Side-chain swaps in a nanobody directed at a flavin reductase

The target was a flavin reductase family protein from Acidobacteriota, possibly a single domain of it, with the sequence: MAPGGVYKLLASLVVPRPIAWVVSRSTKGHLNAAPFSFFNMLASDPPVVGVGFGMHSTGADKDTYTNIIETEEFTVHIVTEETAEAMNITAVEAPHHVNEIELAGLTLAPGVAVKTPRILESPAALECRLLQTIQPGRTSKIILGEVVYAHVLTSAFSDLEKLNMDVHAIHQIGRMQGGLGGGYTRTRDTFDIPRPVWKERS

The starting binder was a nanobody of 115 residues: QVQLQESGGGLVQAGGSLRLSCAVSGITFSLYYMYWYRQAPGKQRELVAIINPDGVTGYADSAKGRFTISRDNTKNTVYLQMDNLKPEDTAVYYCNAKRGLSNYWGQGTQVTVSS

Modelled complex:
């Protein structure tokens, strides 16, 4: 199978993919924002997320990856129906000097645990420190980030003290395919299946 | 119906201050992102400031250090305190409320800063 064929197959089968809308900072202080759909929660103790990177179309590493390796921190934002257009603008492959955050009309708020700021328009953001890098092949890079602080609008909680979130409050979207023609899905239509409980006879 | 009513605009000399207010009705104000935008003649409307439902603020570079956005959820009102005003701040200032797909605009209030 041609290399592009494997990507197309996997990107069509592994859906919906969560989207990491990542802000990162260079050592010179230049900010970058870009979305990545090779993203998931991978551990809870410590809390770990994973983000996978391909190469820039020029063959260089993505700016986001380079920034994370150099500064060892980043912020991940949950993408919603409301922020999808702004996120899509930040997906452009722009020259290094272009500020995608300004291009998308976004504003920043300072972090608490990391120096990398967060996108204020997002209802949810995760401050992350680089935990580990993994290179599974010649061109692919994966990072593991430890979540060290979380920002979530209080209106997204059904019970703030217990950290119970209303699953419909944020309107998260997922990535459905790859490339220029791929789409997104809403997460409004959900259903429940009760988990069975093992009961022992006494 | 939803109404956003700006007030507090006017003519002020450079270096002066104004406080804009936007009174909001017809929505659950505390759940909305609130914005101030401005538009000078012949220019595009531009963001000035944002305040999210939990009170976290953000500013355009042109406003940082001089302007302060705030909200009072008991009065359903968002404010823009504008200090050290400059002639280039002359514009119509608009209040904007967003939540989900809902997006409401006020009619605007004129701010004119004379040199």
């Amino acid at each position: 199978m041609a290399p592009g064929g494997v990507y197309k197959l996997l990107a069509s089968l592994v859906v919906p993919r969560p989207i990491a809308w990542v802000v990162s900072r260079s050592t010179k202080g230049h900010l970058n924002a870009a979305p990545f759909s090779f993203f998931n929660m991978l551990a809870s103790d410590p809390p770990v997320v994973g983000v996978g990177f391909g190469m820039h179309s020029t063959g260089a590493d993505k700016d986001t990856y380079t920034n994370i390796i150099e500064t060892e921190e980043f912020t991940v934002h949950i993408v919603t129906e409301e922020t999808a257009e702004a996120m899509n603008i930040t997906a452009v492959e722009a020259p290094h000097h272009v500020n995608e955050i300004e291009l998308a009309g976004l504003t920043l708020a300072p972090g608490v645990a990391v120096k990398t700021p967060r996108i204020l328009e997002s209802p949810a953001a995760l401050e992350c420190r680089l935990l580990q890098t993994i290179q599974p092949g010649r061109t692919s890079k994966i990072i593991l980030g430890e979540v060290v602080y979380a920002h979530v609008l209080t209106s997204a909680f059904s019970d703030l003290e217990k950290l119970n979130m209303d699953v419909h409050a944020i309107h998260q979207i997922g990535r459905m395919q790859g490339g220029l023609g791929g789409g997104y899905t809403r997460t409004r239509d959900t259903f429940d299946i009760p988990r069975p409980v093992w009961k022992e006879r006494s | 119906q939803v109404q956003l009513q700006e007030s507090g605009g006017g003519l002020v000399q450079a270096g002066g201050s104004l406080r804009l207010s936007c009174a909001v009705s017809g929505i659950t104000f505390s759940l909305y992102y609130m914005y101030w935008y401005r538009q000078a003649p012949g220019k595009q409307r531009e963001l000035v400031a944002i305040i999210n439902p939990d009170g976290v603020t953000g500013y355009a570079d042109s406003a940082k250090g001089r302007f302060t956005i705030s909200r009072d959820n008991t009065k359903n009102t968002v404010y823009l305190q504008m200090d050290n005003l400059k002639p280039e701040d002359t514009a119509v200032y608009y209040c904007n409320a967003k939540r989900g797909l809902s997006n409401y605009w006020g009619q605007g209030t004129q701010v004119t800063v004379s040199s």

The site consisted mainly of target loops, spanning T107 to P110, P117 to P123, L153, and A169 to H171, bordered by helical residues E82, T154 and S155. Residues are numbered sequentially along each chain, not by an antibody scheme. All structures and binding effects described here were predicted by computation, and none was measured at the bench.

At the start, nanobody Y33 in CDR1 hydrogen-bonded to the backbone of target E121 and lay against E121 and L153. In CDR2, I50 rested on target T107, L120 and E121, N52 and V56 on L120, and P53 on L153, while D54 touched L153 and hydrogen-bonded to T154. Framework residue L47 met target T107. Each mutant was made from, and compared with, the best design so far, called the parent. Swaps always refer to the nanobody.

With L31G+V56I+K98L, predicted affinity fell sharply. In the parent, V56 had lain against target L120, nanobody L31 in CDR1 had only grazed target S155, and K98 in CDR3 had no lasting contact. The mutant could not be placed on the target with confidence, so its contacts offered no explanation, and the parent was kept.

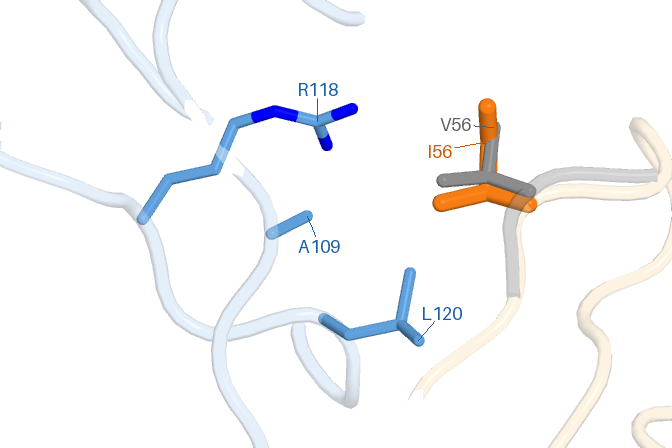
V56I near target A109, R118 and L120, with the mutant laid onto the parent's pose; in the close-ups, old side chains are gray, new ones orange and target residues blue. Each close-up shows one of several predicted models, with close polar atoms joined by dashes; the discussion ignores those that don't recur across predictions.

P53V+L101Y came out far behind in the prediction, with no reliable binding pose. P53 had sat against target L153, whereas L101 in CDR3 had merely brushed target E82. Replacing proline frees the backbone and may have loosened CDR2, although the bulkier tyrosine could also have been responsible.

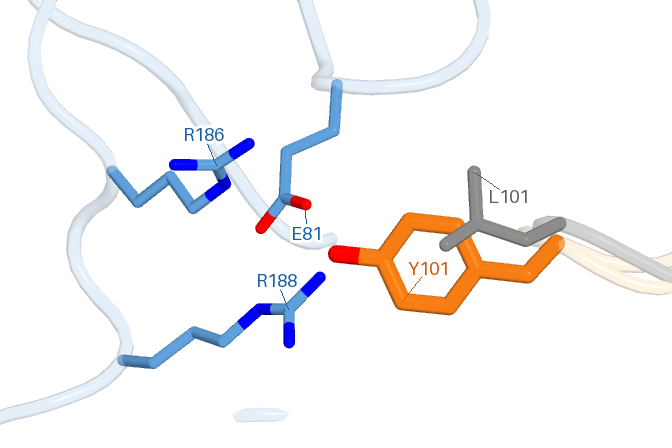
L101Y near target E81, R186 and R188, with the mutant laid onto the parent's pose.

Computed binding went down steeply for Y35F+G100M. Y35 in CDR1 had made only slight contact with target E121, as had G100 in CDR3 with target E82. The swaps removed a hydroxyl and added a long nonpolar side chain near an acidic residue, but without a trustworthy pose the cause remained unclear.

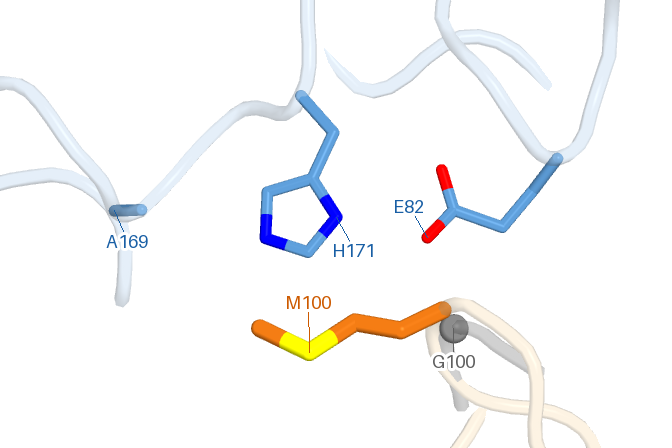
G100M beside target E82, A169 and H171.

The mutant L31I+Y33L+L101T showed a large fall in predicted affinity and no well-defined placement. Nanobody L31 and L101 had been marginal to the interface, but Y33 had supplied both ring packing and a hydrogen bond to target E121. Leucine has neither ring nor hydroxyl, which made that swap the likeliest cause, though it was not isolated.

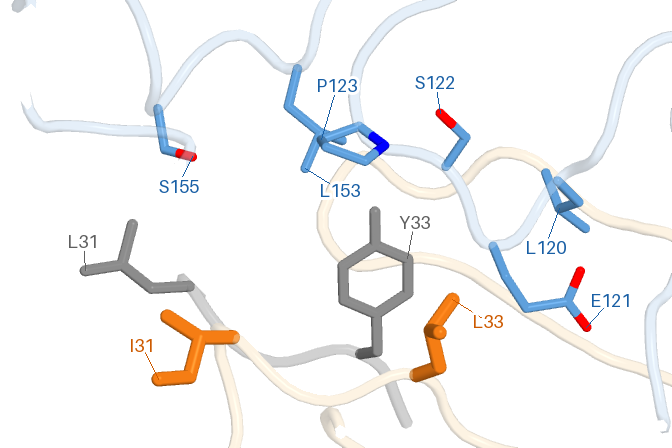
Y33L and L31I with target L120 to P123, L153 and S155.

Y33V+L101Y also finished well behind the parent in the prediction, and its pose was uncertain. Valine is much shorter than tyrosine and probably could not span target E121 and L153 as Y33 had. L101Y had now appeared in two losing mutants, however, so it could not be cleared.

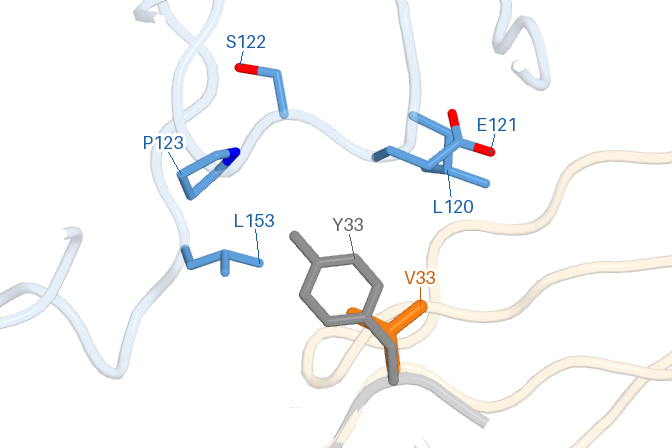
Y33V beside target L120 to P123 and L153.

For Y33E+I50V, computed binding went far down, again without a dependable pose. Glutamate would put a negative charge near target E121, where the tyrosine ring had been, and valine would trim the side chain that had covered target T107, L120 and E121. Either could have undermined the center of the interface. The starting design remained the parent.

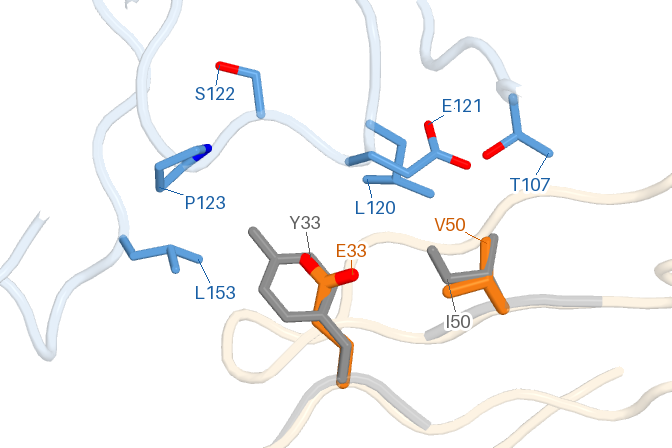
Y33E and I50V with target T107, L120 to P123 and L153, the mutant laid onto the parent's pose.

With T57A+G100H, predicted affinity rose. Position 57 in CDR2 only skimmed target L120, both before and after. Where G100 had hardly reached the target, H100 now lay against target E82 and H171 and hydrogen-bonded to both; nanobody N52 also gained contact with target L153. Histidine combines a flat ring with nitrogens that can donate or accept hydrogen bonds, which suits such a polar patch. The contacts pointed to G100H, though it was not tested alone. Both swaps were carried into the new parent.

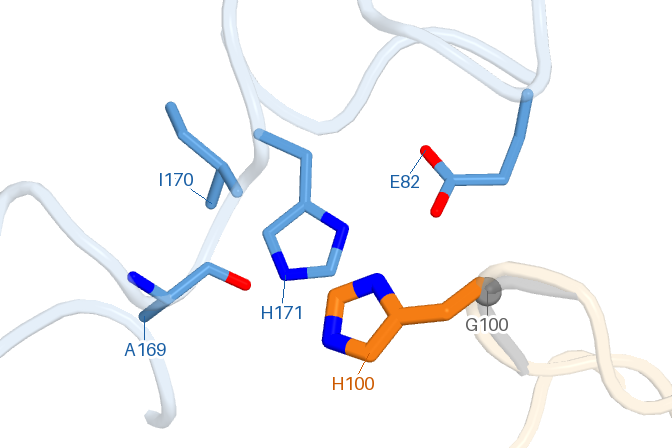
G100H beside target E82, A169, I170 and H171.

Y33L+Y59P sent computed binding sharply down. This mutant could be placed, and L33 retained only a faint contact with target E121, having lost the tyrosine's hydrogen bond and its packing on target L153. Position 59 in CDR2 grazed target T107 as either residue. The losses at 33 offered a ready explanation, although proline might also have strained the backbone.

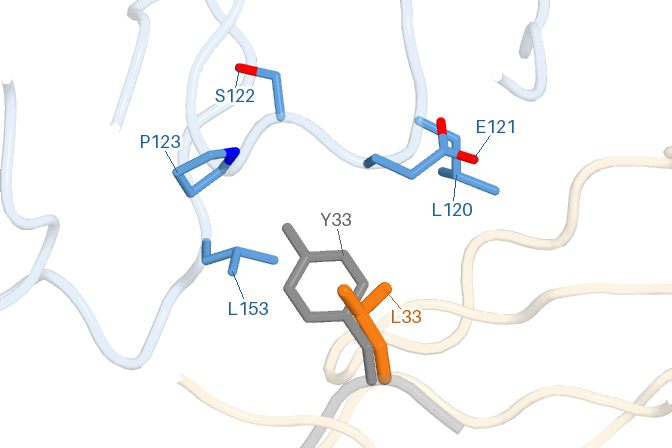
Y33L beside target L120 to P123 and L153.

A57T+H100L came out behind in the prediction. The restored T57 brushed target L120 just as alanine had. L100 still leaned on target H171, but the hydrogen bonds and the packing against target E82 were gone, as was the contact of nanobody N52 with target L153. This suggested that the patch rewarded polar bonding more than bulk alone.

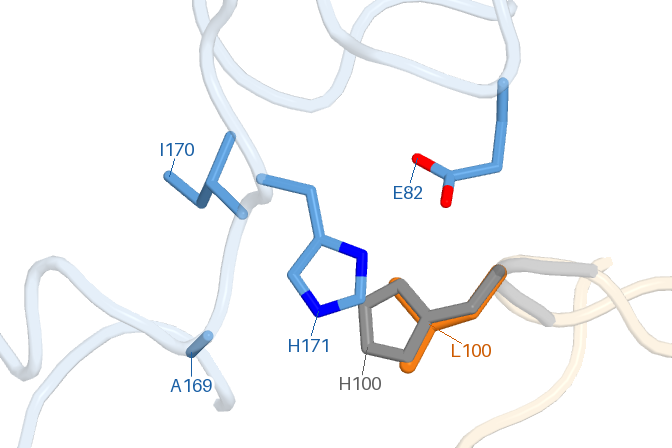
H100L beside target E82, A169, I170 and H171.

Predicted affinity fell a long way with Y33P+A57V+G58L, for which no convincing pose emerged. Proline could not offer what Y33 had given target E121 and L153. A57 had lightly touched target L120, and neighboring G58 had lain close to target T107, L108 and L120, where a leucine might not fit. The effects could not be separated.

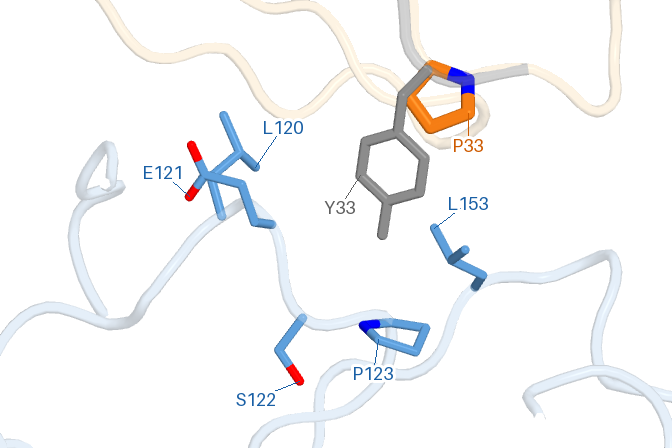
Y33P beside target L120 to P123 and L153, with the mutant laid onto the parent's pose.

For Y33F+A57T, computed binding went down. F33 preserved the packing against target E121 and L153 but, lacking the hydroxyl, made no hydrogen bond to the E121 backbone. T57 remained marginal, and nanobody H100 lost its packing against target E82. The ring apparently did only part of the tyrosine's work, though A57T may have contributed. The parent was unchanged.

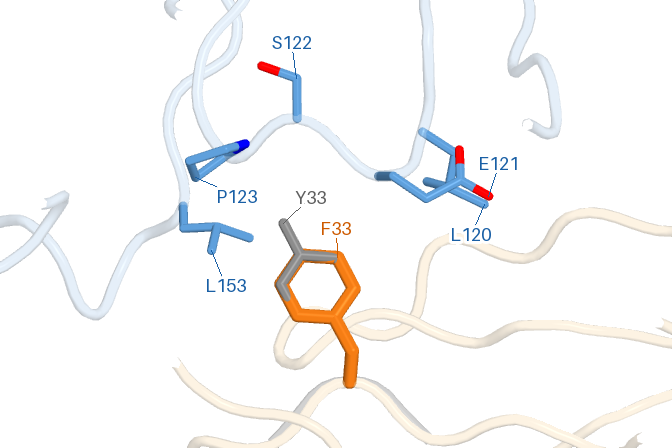
Y33F beside target L120 to P123 and L153.

The mutant V56D+L101N came out ahead in the prediction. V56 had made a nonpolar contact with target L120; D56 exchanged this for a salt bridge with target R118. N101, like the leucine before it, scarcely touched target E82. Pairing a carboxylate with the positively charged arginine was therefore the more plausible source of the gain. Both swaps passed into the parent.

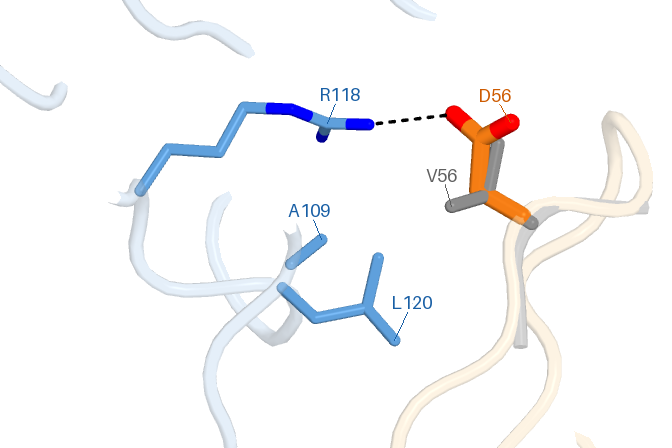
V56D beside target A109, R118 and L120.

Predicted affinity fell with Y33F+D56V+H100L. F33 lost the hydrogen bond to target E121, V56 gave up the salt bridge to target R118 and returned to L120, and L100 kept only packing against target H171. Each swap left a nonpolar contact but removed a polar interaction, consistent with those interactions mattering, although their individual shares were unknown.

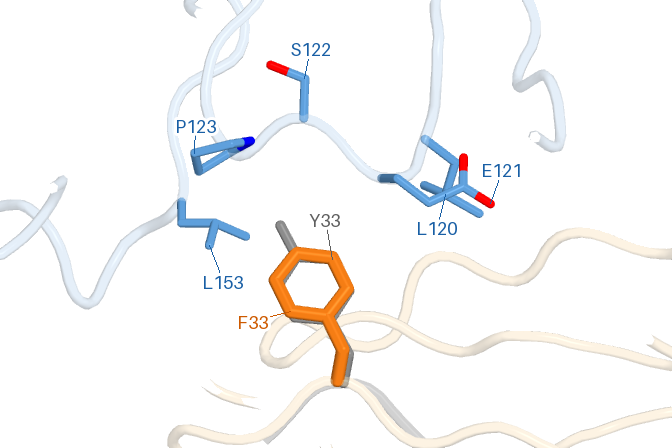
Y33F beside target L120 to P123 and L153.

L31I+Y33E+P53V landed far behind in the prediction and could not be positioned reliably. Nanobody L31 had only brushed target S155, but Y33 and P53 had both rested on target L153. Disturbing them together, while bringing an acid near target E121, may have removed the support on that side. The parent was retained.

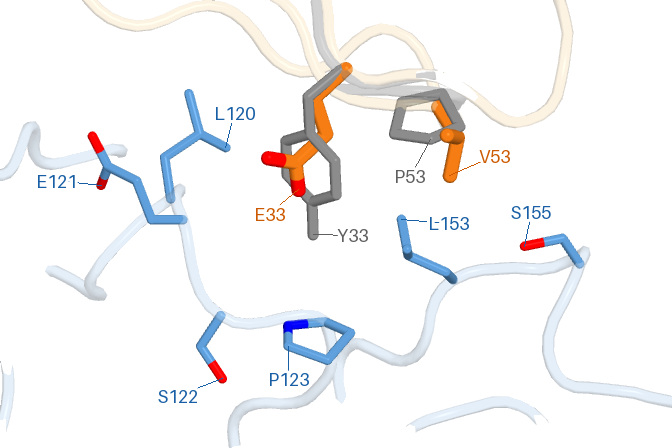
Y33E and P53V with target L120 to P123, L153 and S155, the mutant laid onto the parent's pose.

With A57I+Y59W+R99H, computed binding went up. Y59 had made no persistent contact in the parent, whereas W59 lay against target L108, A109, P110 and P117, and its backbone hydrogen-bonded to that of L108. A broad indole ring is well suited to such a nonpolar, proline-rich surface. I57 added only a light touch on target P110 to those on A109 and L120, and position 99 in CDR3 had no steady contact as either residue. Tryptophan thus seemed the main contributor, and all three swaps entered the parent.

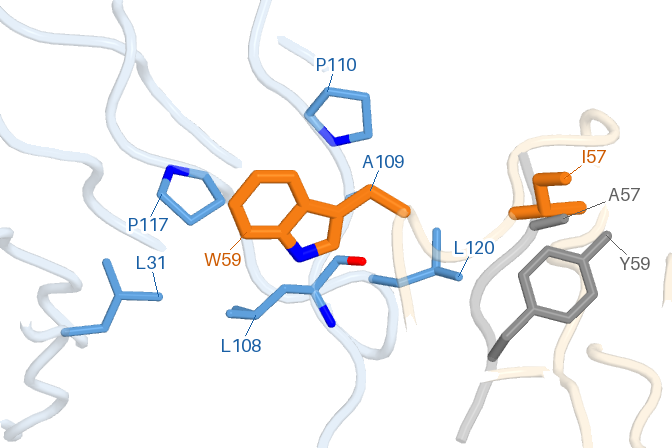
Y59W and A57I with target L31, L108, A109, P110, P117 and L120, the parent laid onto the mutant's pose.

S30P+Y33F brought a steep fall in predicted affinity. F33 again kept its packing against target E121 and L153 and lost the hydrogen bond. Position 30 in CDR1 made no lasting contact before or after, so the contacts did not explain why the drop exceeded those of the other Y33F mutants. Proline may have distorted the loop. The parent was kept.

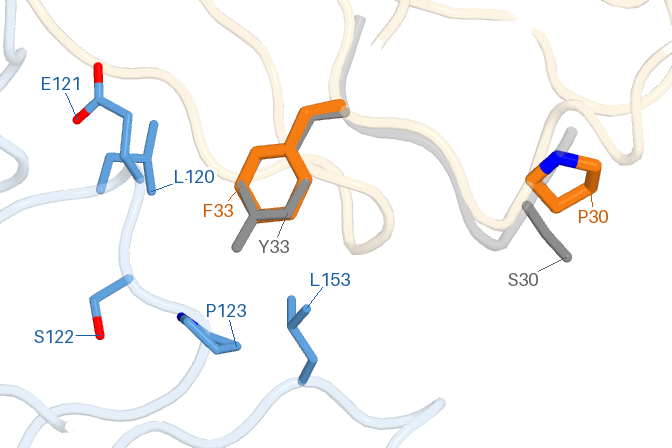
Y33F and S30P with target L120 to P123 and L153.

The best design overall was therefore the A57I+Y59W+R99H mutant, which differed from the start by V56D+T57I+Y59W+R99H+G100H+L101N. It came out far ahead of the starting nanobody in the prediction, with a confidently modelled interface in which H100 also hydrogen-bonded to the backbone of target A169.

Its sequence was: QVQLQESGGGLVQAGGSLRLSCAVSGITFSLYYMYWYRQAPGKQRELVAIINPDGDIGWADSAKGRFTISRDNTKNTVYLQMDNLKPEDTAVYYCNAKHHNSNYWGQGTQVTVSS

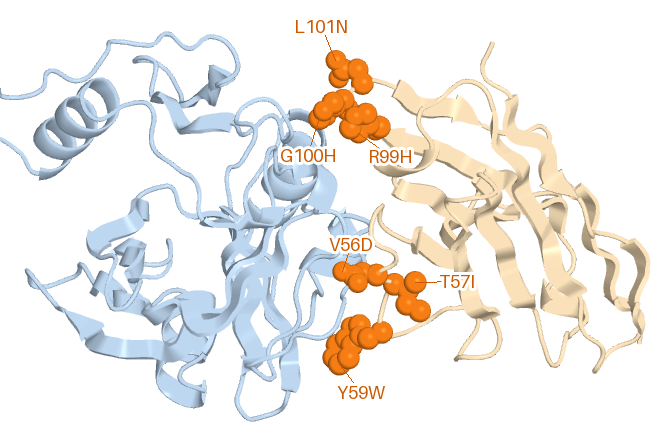
The whole final complex, with the target in pale blue, the nanobody in pale orange and the side chains that differ from the start as orange spheres.

Against this target, the predictions favored a retained core with well-matched contacts around it. The core was nanobody Y33, its ring against target E121 and L153 and its hydroxyl available to the E121 backbone, together with I50, N52, P53 and D54 along target T107, L120, E121, L153 and T154. N52 and D54 were never varied, so their importance rested on contacts alone. Around this core, the favored side chains were an acid at nanobody position 56 for target R118, a large aromatic at 59 for the nonpolar surface of target L108 to P110 and P117, and a hydrogen-bonding histidine at 100 for target E82, A169 and H171. Positions 57, 99 and 101 made little direct contact.

The predictions argued most consistently against replacing Y33, even with phenylalanine. They also disfavored nonpolar substitutes for D56 or H100, and every mutant that introduced a proline or replaced P53 fell far behind. Because the swaps always came in groups, these preferences are inferences from recurring outcomes and modelled contacts.